Scientist: The target is a DUF2262 domain-containing protein from an unclassified Nostoc: MSTNDNDKVKSALDRANSVIRELKHYDKTAKKYAVEQLLKLKNETWLDEGETLTSEEFKNRMTLEGLVFFPDGEAEFYYNDGNLFFGHCILIKMDKHNCFVDASIRG

The starting design is a 66-residue minibinder: QSSSSDLAVILRPSSEKARRILRRILGASDDEEEELDAERIISLFDVTVVFPGSPRFRELLRWLRQ

Folding the sequences together gives this model.
Amino acid sequence: MSTNDNDKVKSALDRANSVIRELKHYDKTAKKYAVEQLLKLKNETWLDEGETLTSEEFKNRMTLEGLVFFPDGEAEFYYNDGNLFFGHCILIKMDKHNCFVDASIRG
Amino acid sequence: QSSSSDLAVILRPSSEKARRILRRILGASDDEEEELDAERIISLFDVTVVFPGSPRFRELLRWLRQ
Repeated sequence: MSTNDNDKVKSALDRANSVIRELKHYDKTAKKYAVEQLLKLKNETWLDEGETLTSEEFKNRMTLEGLVFFPDGEAEFYYNDGNLFFGHCILIKMDKHNCFVDASIRG
Repeated sequence: QSSSSDLAVILRPSSEKARRILRRILGASDDEEEELDAERIISLFDVTVVFPGSPRFRELLRWLRQ
């Protein structure tokens, strides 16, 4: 175990503290991003004929279940999907510049 | 896998009670959550450091597959 590992742990923990201090902001922003990336897919592919979800209904089903922080500043937000995608997890990635850059469904 | 299979720091709510409190905090208006601070929010999470190739890294992957 090198001092390099200790520096990486500290970097990831500093990142975690930064995000937690504004967690409500990042939660809202992550959900908004998830809607932008996944709502159309949900309404076009996972629902029958003309049935649609609103943006608010989509967000209300998302429950934060975990956060993952990496030494390079990237972060991952894991959400329970509230059965939007039949019990799949919603993963939203944030880059080191605090921008959400990917949203995906994980089974 | 993330770049270079680096270590990760994982935060997960520590209990069902913590999940309920967190859900309430994140769903409340800004006025209602004014008395909560970062230290109280951090206390709702278990924090785990996982290294590449460790059994705990495999558990992270299992958690992701739920």

How does it sit?

Colleague: Its first strand pairs with a target strand, binder Val9 and Leu11 making backbone hydrogen bonds to target Phe69 and Leu67. Binder Leu26, Ile41 and Ile42 lie against the target helix carrying Ile20 and Leu23, and binder Arg19 forms a salt bridge with target Glu65. All structures and binding outcomes here are predictions from modeled complexes, not measurements.

Scientist: Before I order Ala8→Val/Leu26→Glu, is it predicted to hurt binding?

Colleague: Yes, predicted binding suffers. Val8 keeps alanine's contact with target Phe70. In the binder's first helix, however, Leu26 packed against target Leu23, Lys24, Asp27 and Leu64. Glutamate gives up most of that and puts a negative charge near Asp27, probably outweighing its new salt bridge to target Lys31.

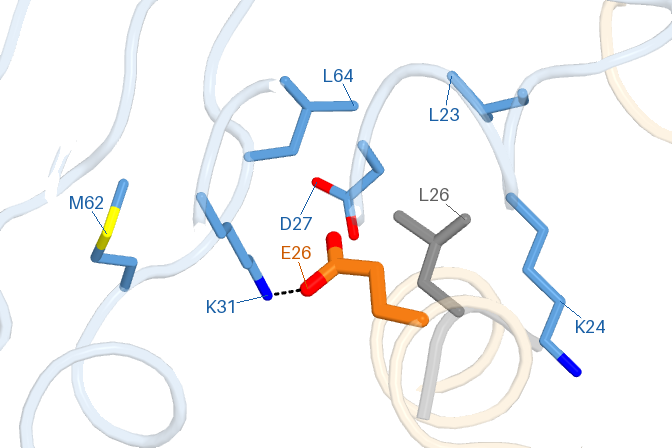
Leu26→Glu near target Leu23, Asp27 and Lys31, with the old side chain gray, the new one orange and target residues blue. Dashes in these pictures mark polar contacts in a single prediction; the discussion ignores those that don't recur across predictions.

Scientist: Should Leu7→Pro/Phe57→Tyr be considered a gain-of-binding variant?

Colleague: No, it is predicted to be neutral. Early in the first strand, proline touches target Lys8, Val9 and Pro71 just as leucine did. Neither ring at position 57, in the third helix, holds a steady contact.

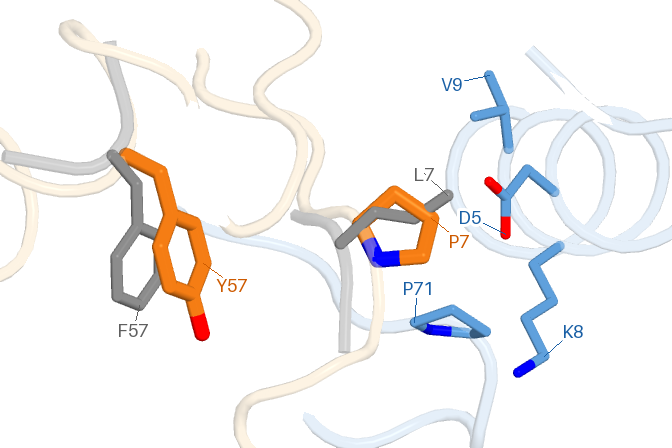
Leu7→Pro/Phe57→Tyr, with target Lys8, Val9 and Pro71.

Scientist: Is Asp6→Glu/Leu7→Pro predicted to strengthen or weaken binding?

Colleague: Neither. Glu6, in the opening loop, still touches target Lys8 and Pro71 but loses the salt bridge to Lys8, while Pro7 touches only target Val9. That bridge seems dispensable.

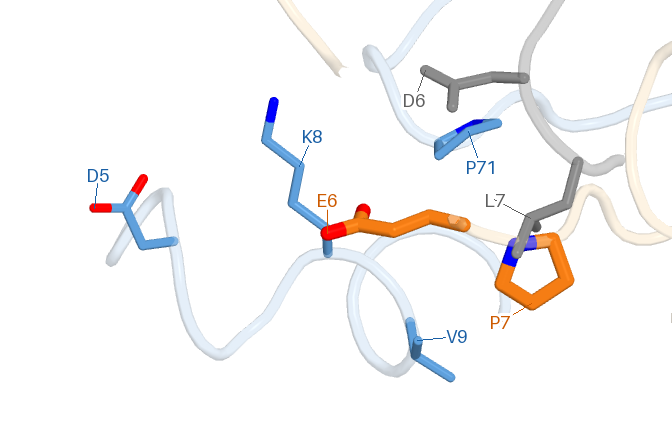
Asp6→Glu/Leu7→Pro beside target Lys8, Val9 and Pro71.

Scientist: Is Leu11→Met/Arg23→Ser tolerated without loss of predicted affinity?

Colleague: Yes, it is essentially unchanged. Methionine, also hydrophobic, preserves the strand's backbone bond and the packing on target Ile20 and Phe69, though not on Leu67. Ser23 in the first helix loses arginine's hydrogen bond to target Thr63, at little apparent cost.

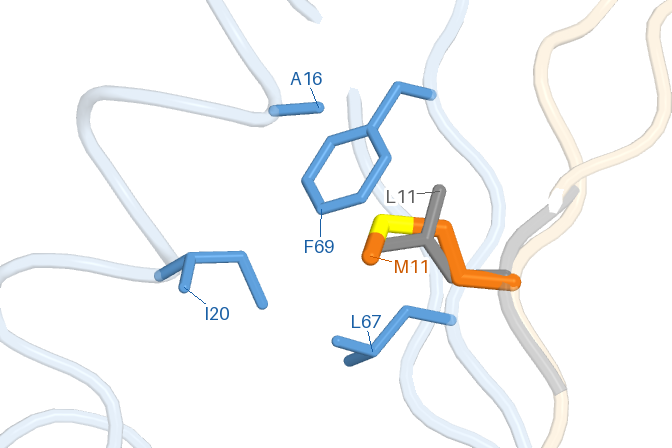
Leu11→Met among target Ile20, Leu67 and Phe69.

Scientist: Does Gln1→Ser/Pro13→Val help or hurt?

Colleague: It helps predicted binding and becomes the working design. Position 1 has no steady contact either way. Pro13 rested on target Glu65, but proline has no backbone NH to donate. Valine keeps the contact and adds a backbone hydrogen bond to Glu65, extending the strand pairing, which probably explains the gain. Binder Glu32 also picks up target His25 and Lys28.

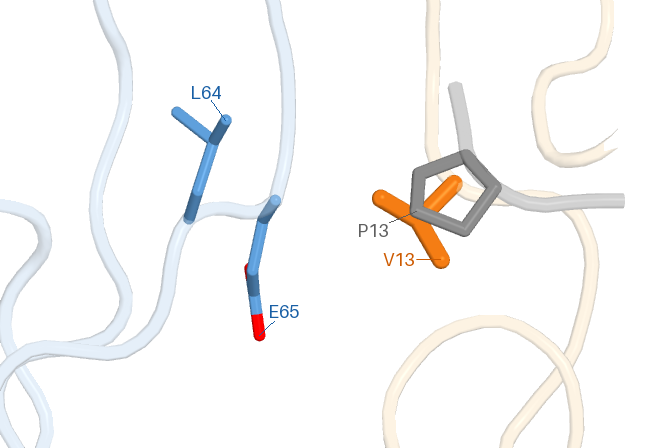
Pro13→Val beside target Leu64 and Glu65.

Scientist: Would Val9→Ile/Leu22→Met/Leu26→Gln/Gln66→Asp be expected to hurt binding?

Colleague: Yes, severely. Ile9 retains valine's contacts, Met22 in the first helix settles against target Leu23 and Leu64, and the terminal Asp66 loses only a marginal contact. Gln26 hydrogen-bonds to target Asp27 but leaves Leu23 and Lys24. That lost packing is a plausible culprit, though this trial cannot separate the mutations.

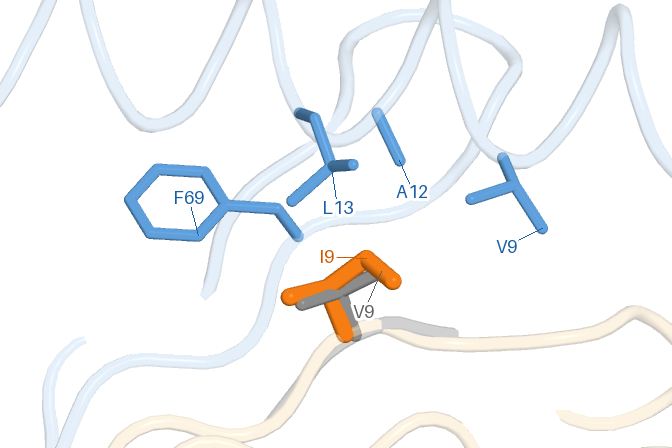
Val9→Ile near target Ala12, Leu13 and Phe69.

Scientist: Does Leu7→Ile/Val9→Gln/Glu35→Leu/Gln66→Lys count as a gain-of-binding variant?

Colleague: No, predicted binding drops sharply, and the model cannot place the binder reliably, so the new contacts are unknown. Binder Val9 sat against target Ala12 and Leu13, a nonpolar patch where glutamine's amide would probably lack partners.

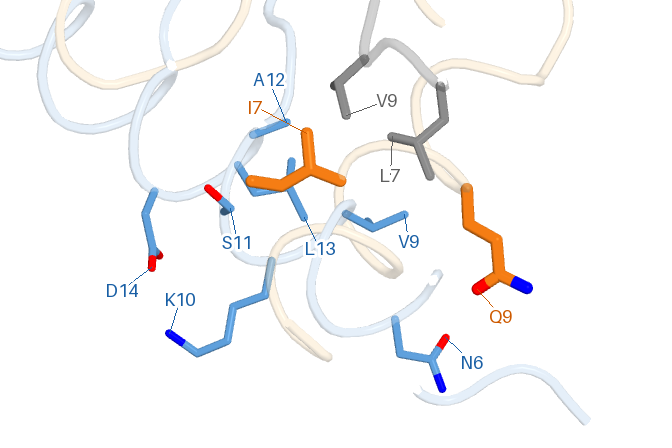
Leu7→Ile/Val9→Gln laid onto the earlier design's pose, near target Val9, Ala12 and Leu13.

Scientist: Is Arg56→Val/Leu64→Asp predicted to strengthen or weaken binding?

Colleague: Neither; it stays about the same. Both lie in the third helix. Position 56 remains out of steady contact, and position 64 trades target Arg106 for Gly107, suggesting an undemanding edge of the interface.

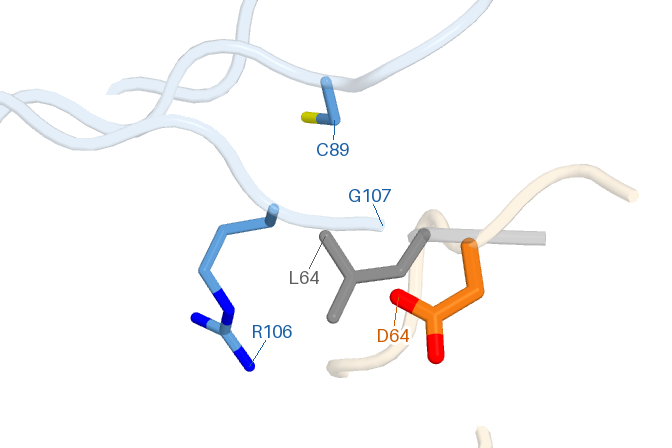
Leu64→Asp near target Arg106 and Gly107.

Scientist: Is Leu7→Ile/Glu35→Leu tolerated?

Colleague: Yes, with predicted affinity unchanged. Ile7 keeps target Asp5, Lys8 and Val9 but drops Pro71. Leu35, in the loop after the first helix, keeps target Arg21 and adds Glu22. Both mutations were in the variant that could not be placed, which points to Val9→Gln or Gln66→Lys there, more plausibly the former.

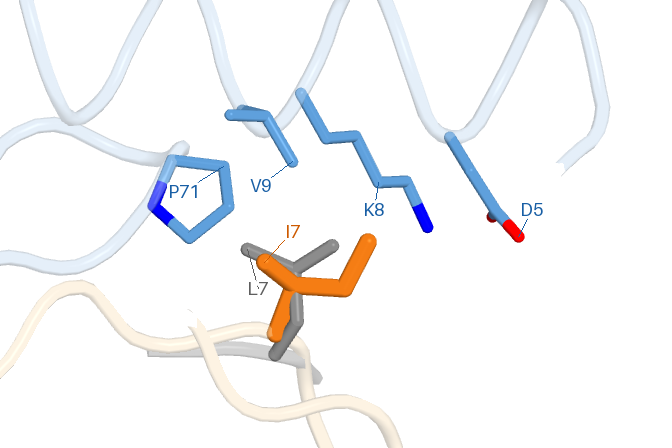
Leu7→Ile beside target Asp5, Lys8, Val9 and Pro71.

Scientist: Does Leu7→Tyr/Leu26→Lys/Glu35→Asp/Phe51→Trp help or hurt?

Colleague: It hurts predicted binding, and the binder shifts. Tyr7 only grazes the target, Asp35 leaves target Arg21, and Trp51 in the second strand leaves target Asp5. Lys26 loses leucine's packing and sits near the like charge of target Lys31. Blame is uncertain, but acidic, neutral polar and basic residues at 26 have now all accompanied losses.

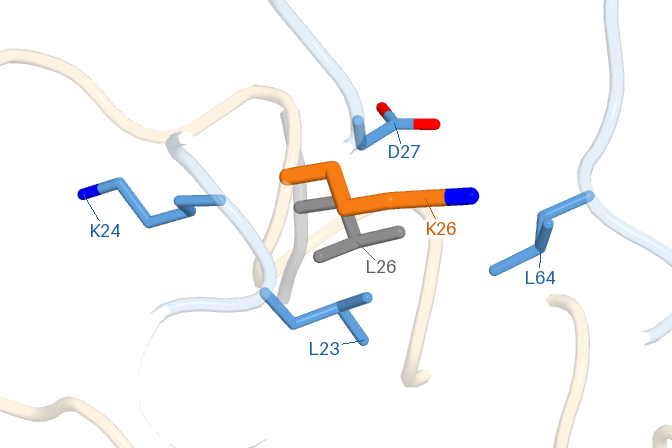
Leu26→Lys near target Leu23, Lys24, Asp27 and Leu64.

Scientist: Before Leu11→Asn/Val49→Ile goes on the order sheet, should I expect it to hurt?

Colleague: Yes, predicted binding suffers. Ile49 in the second strand still touches target Val9. Asn11 keeps the backbone bond but no longer packs against target Leu67 and Phe69. Since methionine was tolerated, this position probably needs a hydrophobic side chain as well as strand pairing.

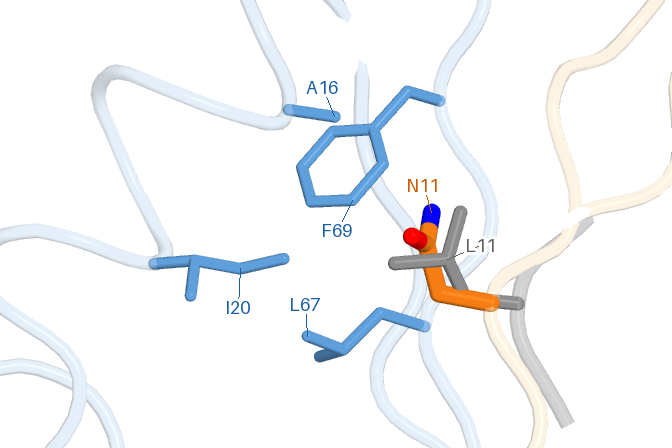
Leu11→Asn near target Leu67 and Phe69.

Scientist: Should Ala8→Phe/Leu36→Lys be considered a gain-of-binding variant?

Colleague: No, it loses predicted binding. Phe8 adds target Val68 to its Phe70 contact, but binder Val10's position, still isoleucine here, loses Val68. In the loop, Leu36 had a backbone bond to target Arg21 and packed on Arg21 and Leu23; lysine holds none of this. Either crowding at 8 or the loosened loop could be responsible.

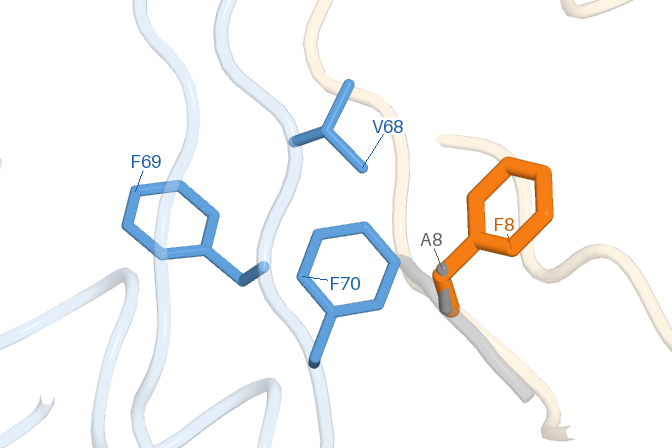
Ala8→Phe beside target Val68 and Phe70.

Scientist: Is Arg12→His/Leu22→Ala/Glu35→Trp/Ile42→Tyr predicted to strengthen or weaken binding?

Colleague: To weaken it greatly. His12 grazes the target strand as arginine did, Ala22 loses faint contacts, and Trp35 leaves target Arg21. Tyr42 in the second helix keeps target Ile20 and even adds hydrogen bonds to Asn17. These contacts don't explain so large a drop, though shrinking Leu22 might disturb the binder's own packing.

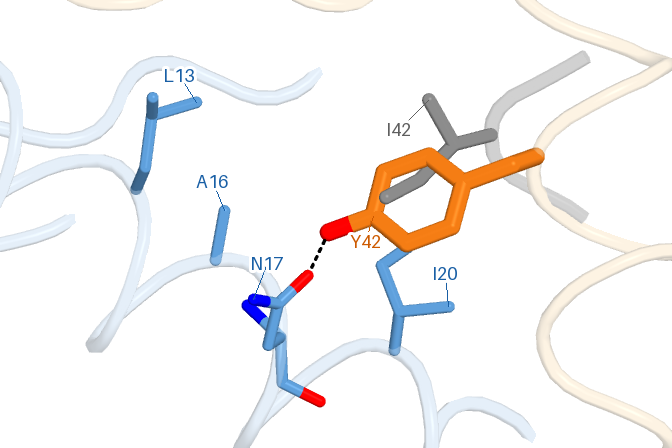
Ile42→Tyr near target Asn17 and Ile20.

Scientist: Is Leu7→Pro/Trp63→Arg tolerated without loss of affinity?

Colleague: Yes, predicted affinity even improves, so this is the new working design. Pro7 retains only target Val9, and Arg63 in the third helix loses tryptophan's slight contact with target Tyr78 and Cys89. Elsewhere, binder Leu11 regains target Ile20 and binder Arg65 reaches Tyr78. Pro7 appeared in neutral trials earlier, hinting at Arg63 or the combination, but neither residue's contacts explain the gain.

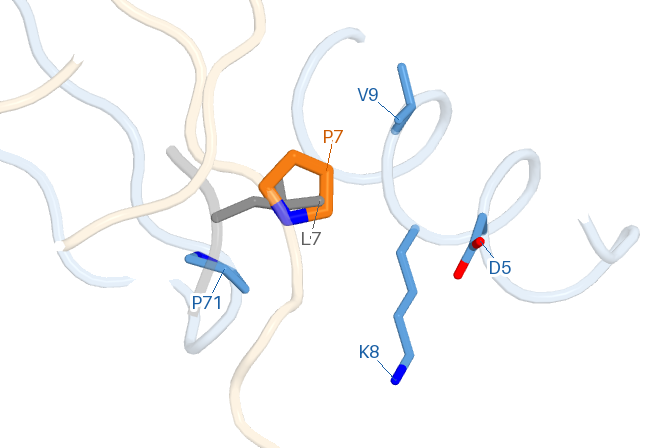
Leu7→Pro beside target Asp5, Lys8, Val9 and Pro71.

Scientist: Does Glu32→Lys/Phe57→Ile help or hurt?

Colleague: It hurts, by prediction. Loop residue Glu32 had a backbone bond to target His25 and touched Lys28, which may repel a lysine. Phe57 rests on target Phe70 in the working design, and isoleucine loses that aromatic contact. Both positions disengage, so either could matter.

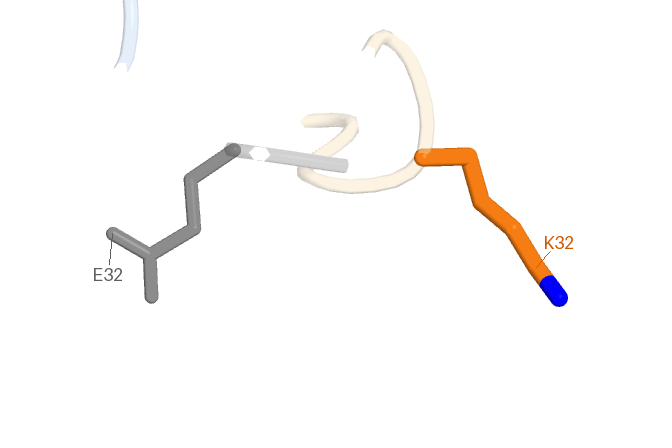
Glu32→Lys, with the old binder laid onto the new pose and no target residue close enough to draw.

Scientist: Before I order Arg19→Pro/Glu35→Gly, is it predicted to hurt?

Colleague: Yes, binding is expected to weaken. Pro19 loses the salt bridge to target Glu65, only brushes Thr63, and may distort the first helix. Gly35 gives up target Arg21 and could make its loop more flexible.

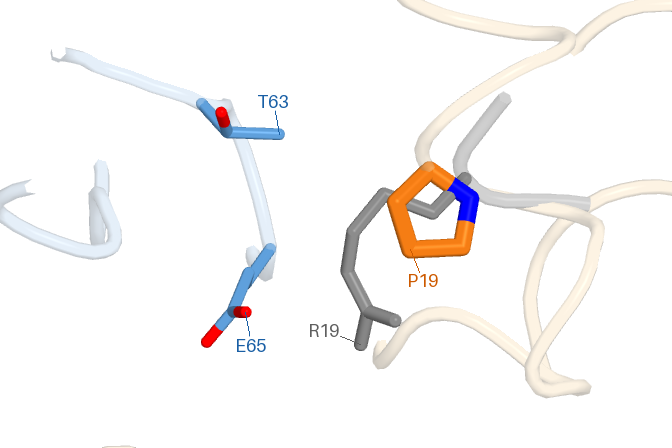
Arg19→Pro near target Thr63 and Glu65.

Scientist: Is Val13→His/Arg19→His/Glu32→Gln/Glu34→Asp a gain-of-binding variant?

Colleague: No, predicted binding falls. His13 keeps the backbone bond to target Glu65 and adds another hydrogen bond, but His19 loses the salt bridge there. In the loop, Gln32 disengages and the shorter Asp34 loses its salt bridge to target Lys24. The extra hydrogen bond apparently cannot offset those losses.

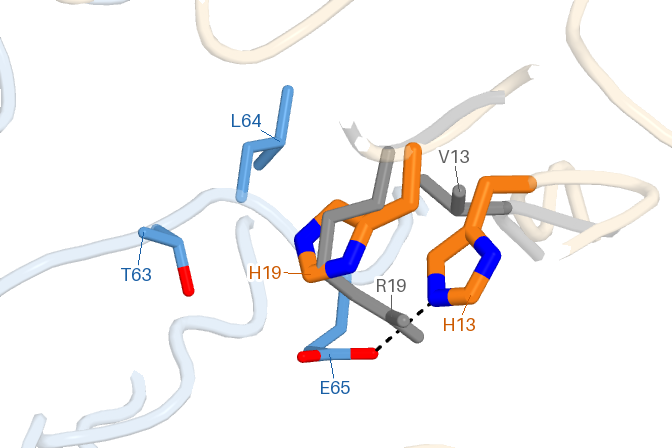
Val13→His/Arg19→His beside target Thr63, Leu64 and Glu65.

Scientist: Is Ala8→Ile/Val9→Met/Ala38→Tyr/Leu64→Trp predicted to strengthen or weaken binding?

Colleague: To weaken it. Yet each larger side chain gains a target partner: Ile8 reaches Pro71, Met9 packs on Phe69, Tyr38 in the second helix hydrogen-bonds to Asn17, and Trp64 touches Gly66. The binder's loop rearranges its contacts, but no clear cause emerges. The added bulk may spoil a close fit.

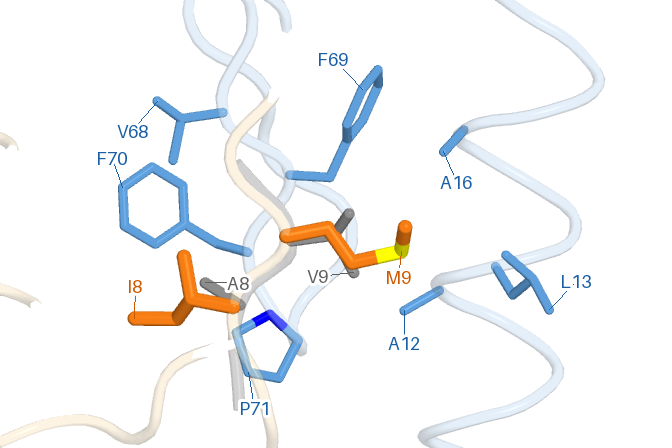
Ala8→Ile/Val9→Met among target Ala12, Leu13, Phe69, Phe70 and Pro71.

Scientist: Is Ser2→Pro/Ile10→Val/Ile42→Met/Pro52→Val tolerated?

Colleague: Yes, and predicted affinity improves, so it is carried forward. Loop positions 2 and 52 had no steady contacts, and both now pack on target Phe70. Val10 keeps target Val68, while Met42 adds target Asn17 to Ile20. Covering Phe70 with nonpolar side chains plausibly helps, though no mutation is isolated.

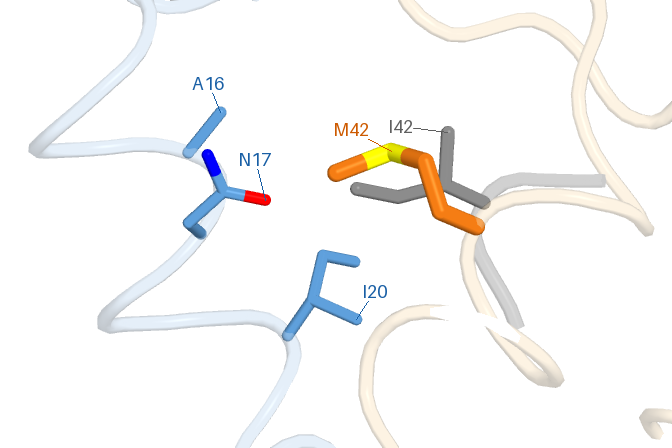
Ile42→Met near target Asn17 and Ile20.

Scientist: Which design is best overall?

Colleague: That one, predicted to bind far better than the start, with a confidently modeled interface. It carries Gln1→Ser/Ser2→Pro/Leu7→Pro/Ile10→Val/Pro13→Val/Ile42→Met/Pro52→Val/Trp63→Arg: SPSSSDPAVVLRVSSEKARRILRRILGASDDEEEELDAERIMSLFDVTVVFVGSPRFRELLRRLRQ

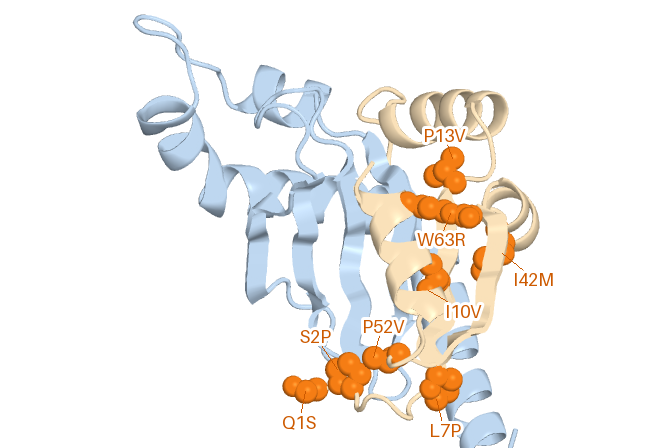
The final complex, with the target pale blue, the binder pale orange and side chains that differ from the start as orange spheres.

Scientist: What does this target want from a binder?

Colleague: The predictions favor a strand paired with target Phe69, Leu67 and Glu65 through binder positions 9, 11 and 13. That suggests valine at 9, leucine or methionine at 11, and a residue with a free backbone NH, such as valine, at 13. They also favor Leu26 and Leu36 against target Leu23, hydrophobic residues at 41 and 42 against Ile20, and Ala8, Pro2, Val52 and Phe57 around Phe70. Binder Arg19 facing target Glu65 looks worth keeping, as do loop acids near target Lys24 and Lys28, whereas positions 7 and 64 allow some variety.

The designs to avoid appear to be those with polar residues at 9, 11 or 26, larger residues at 8, or tyrosine at 38 or 42. Those inferences come from combined mutations, but added contacts repeatedly fail to guarantee better predicted binding.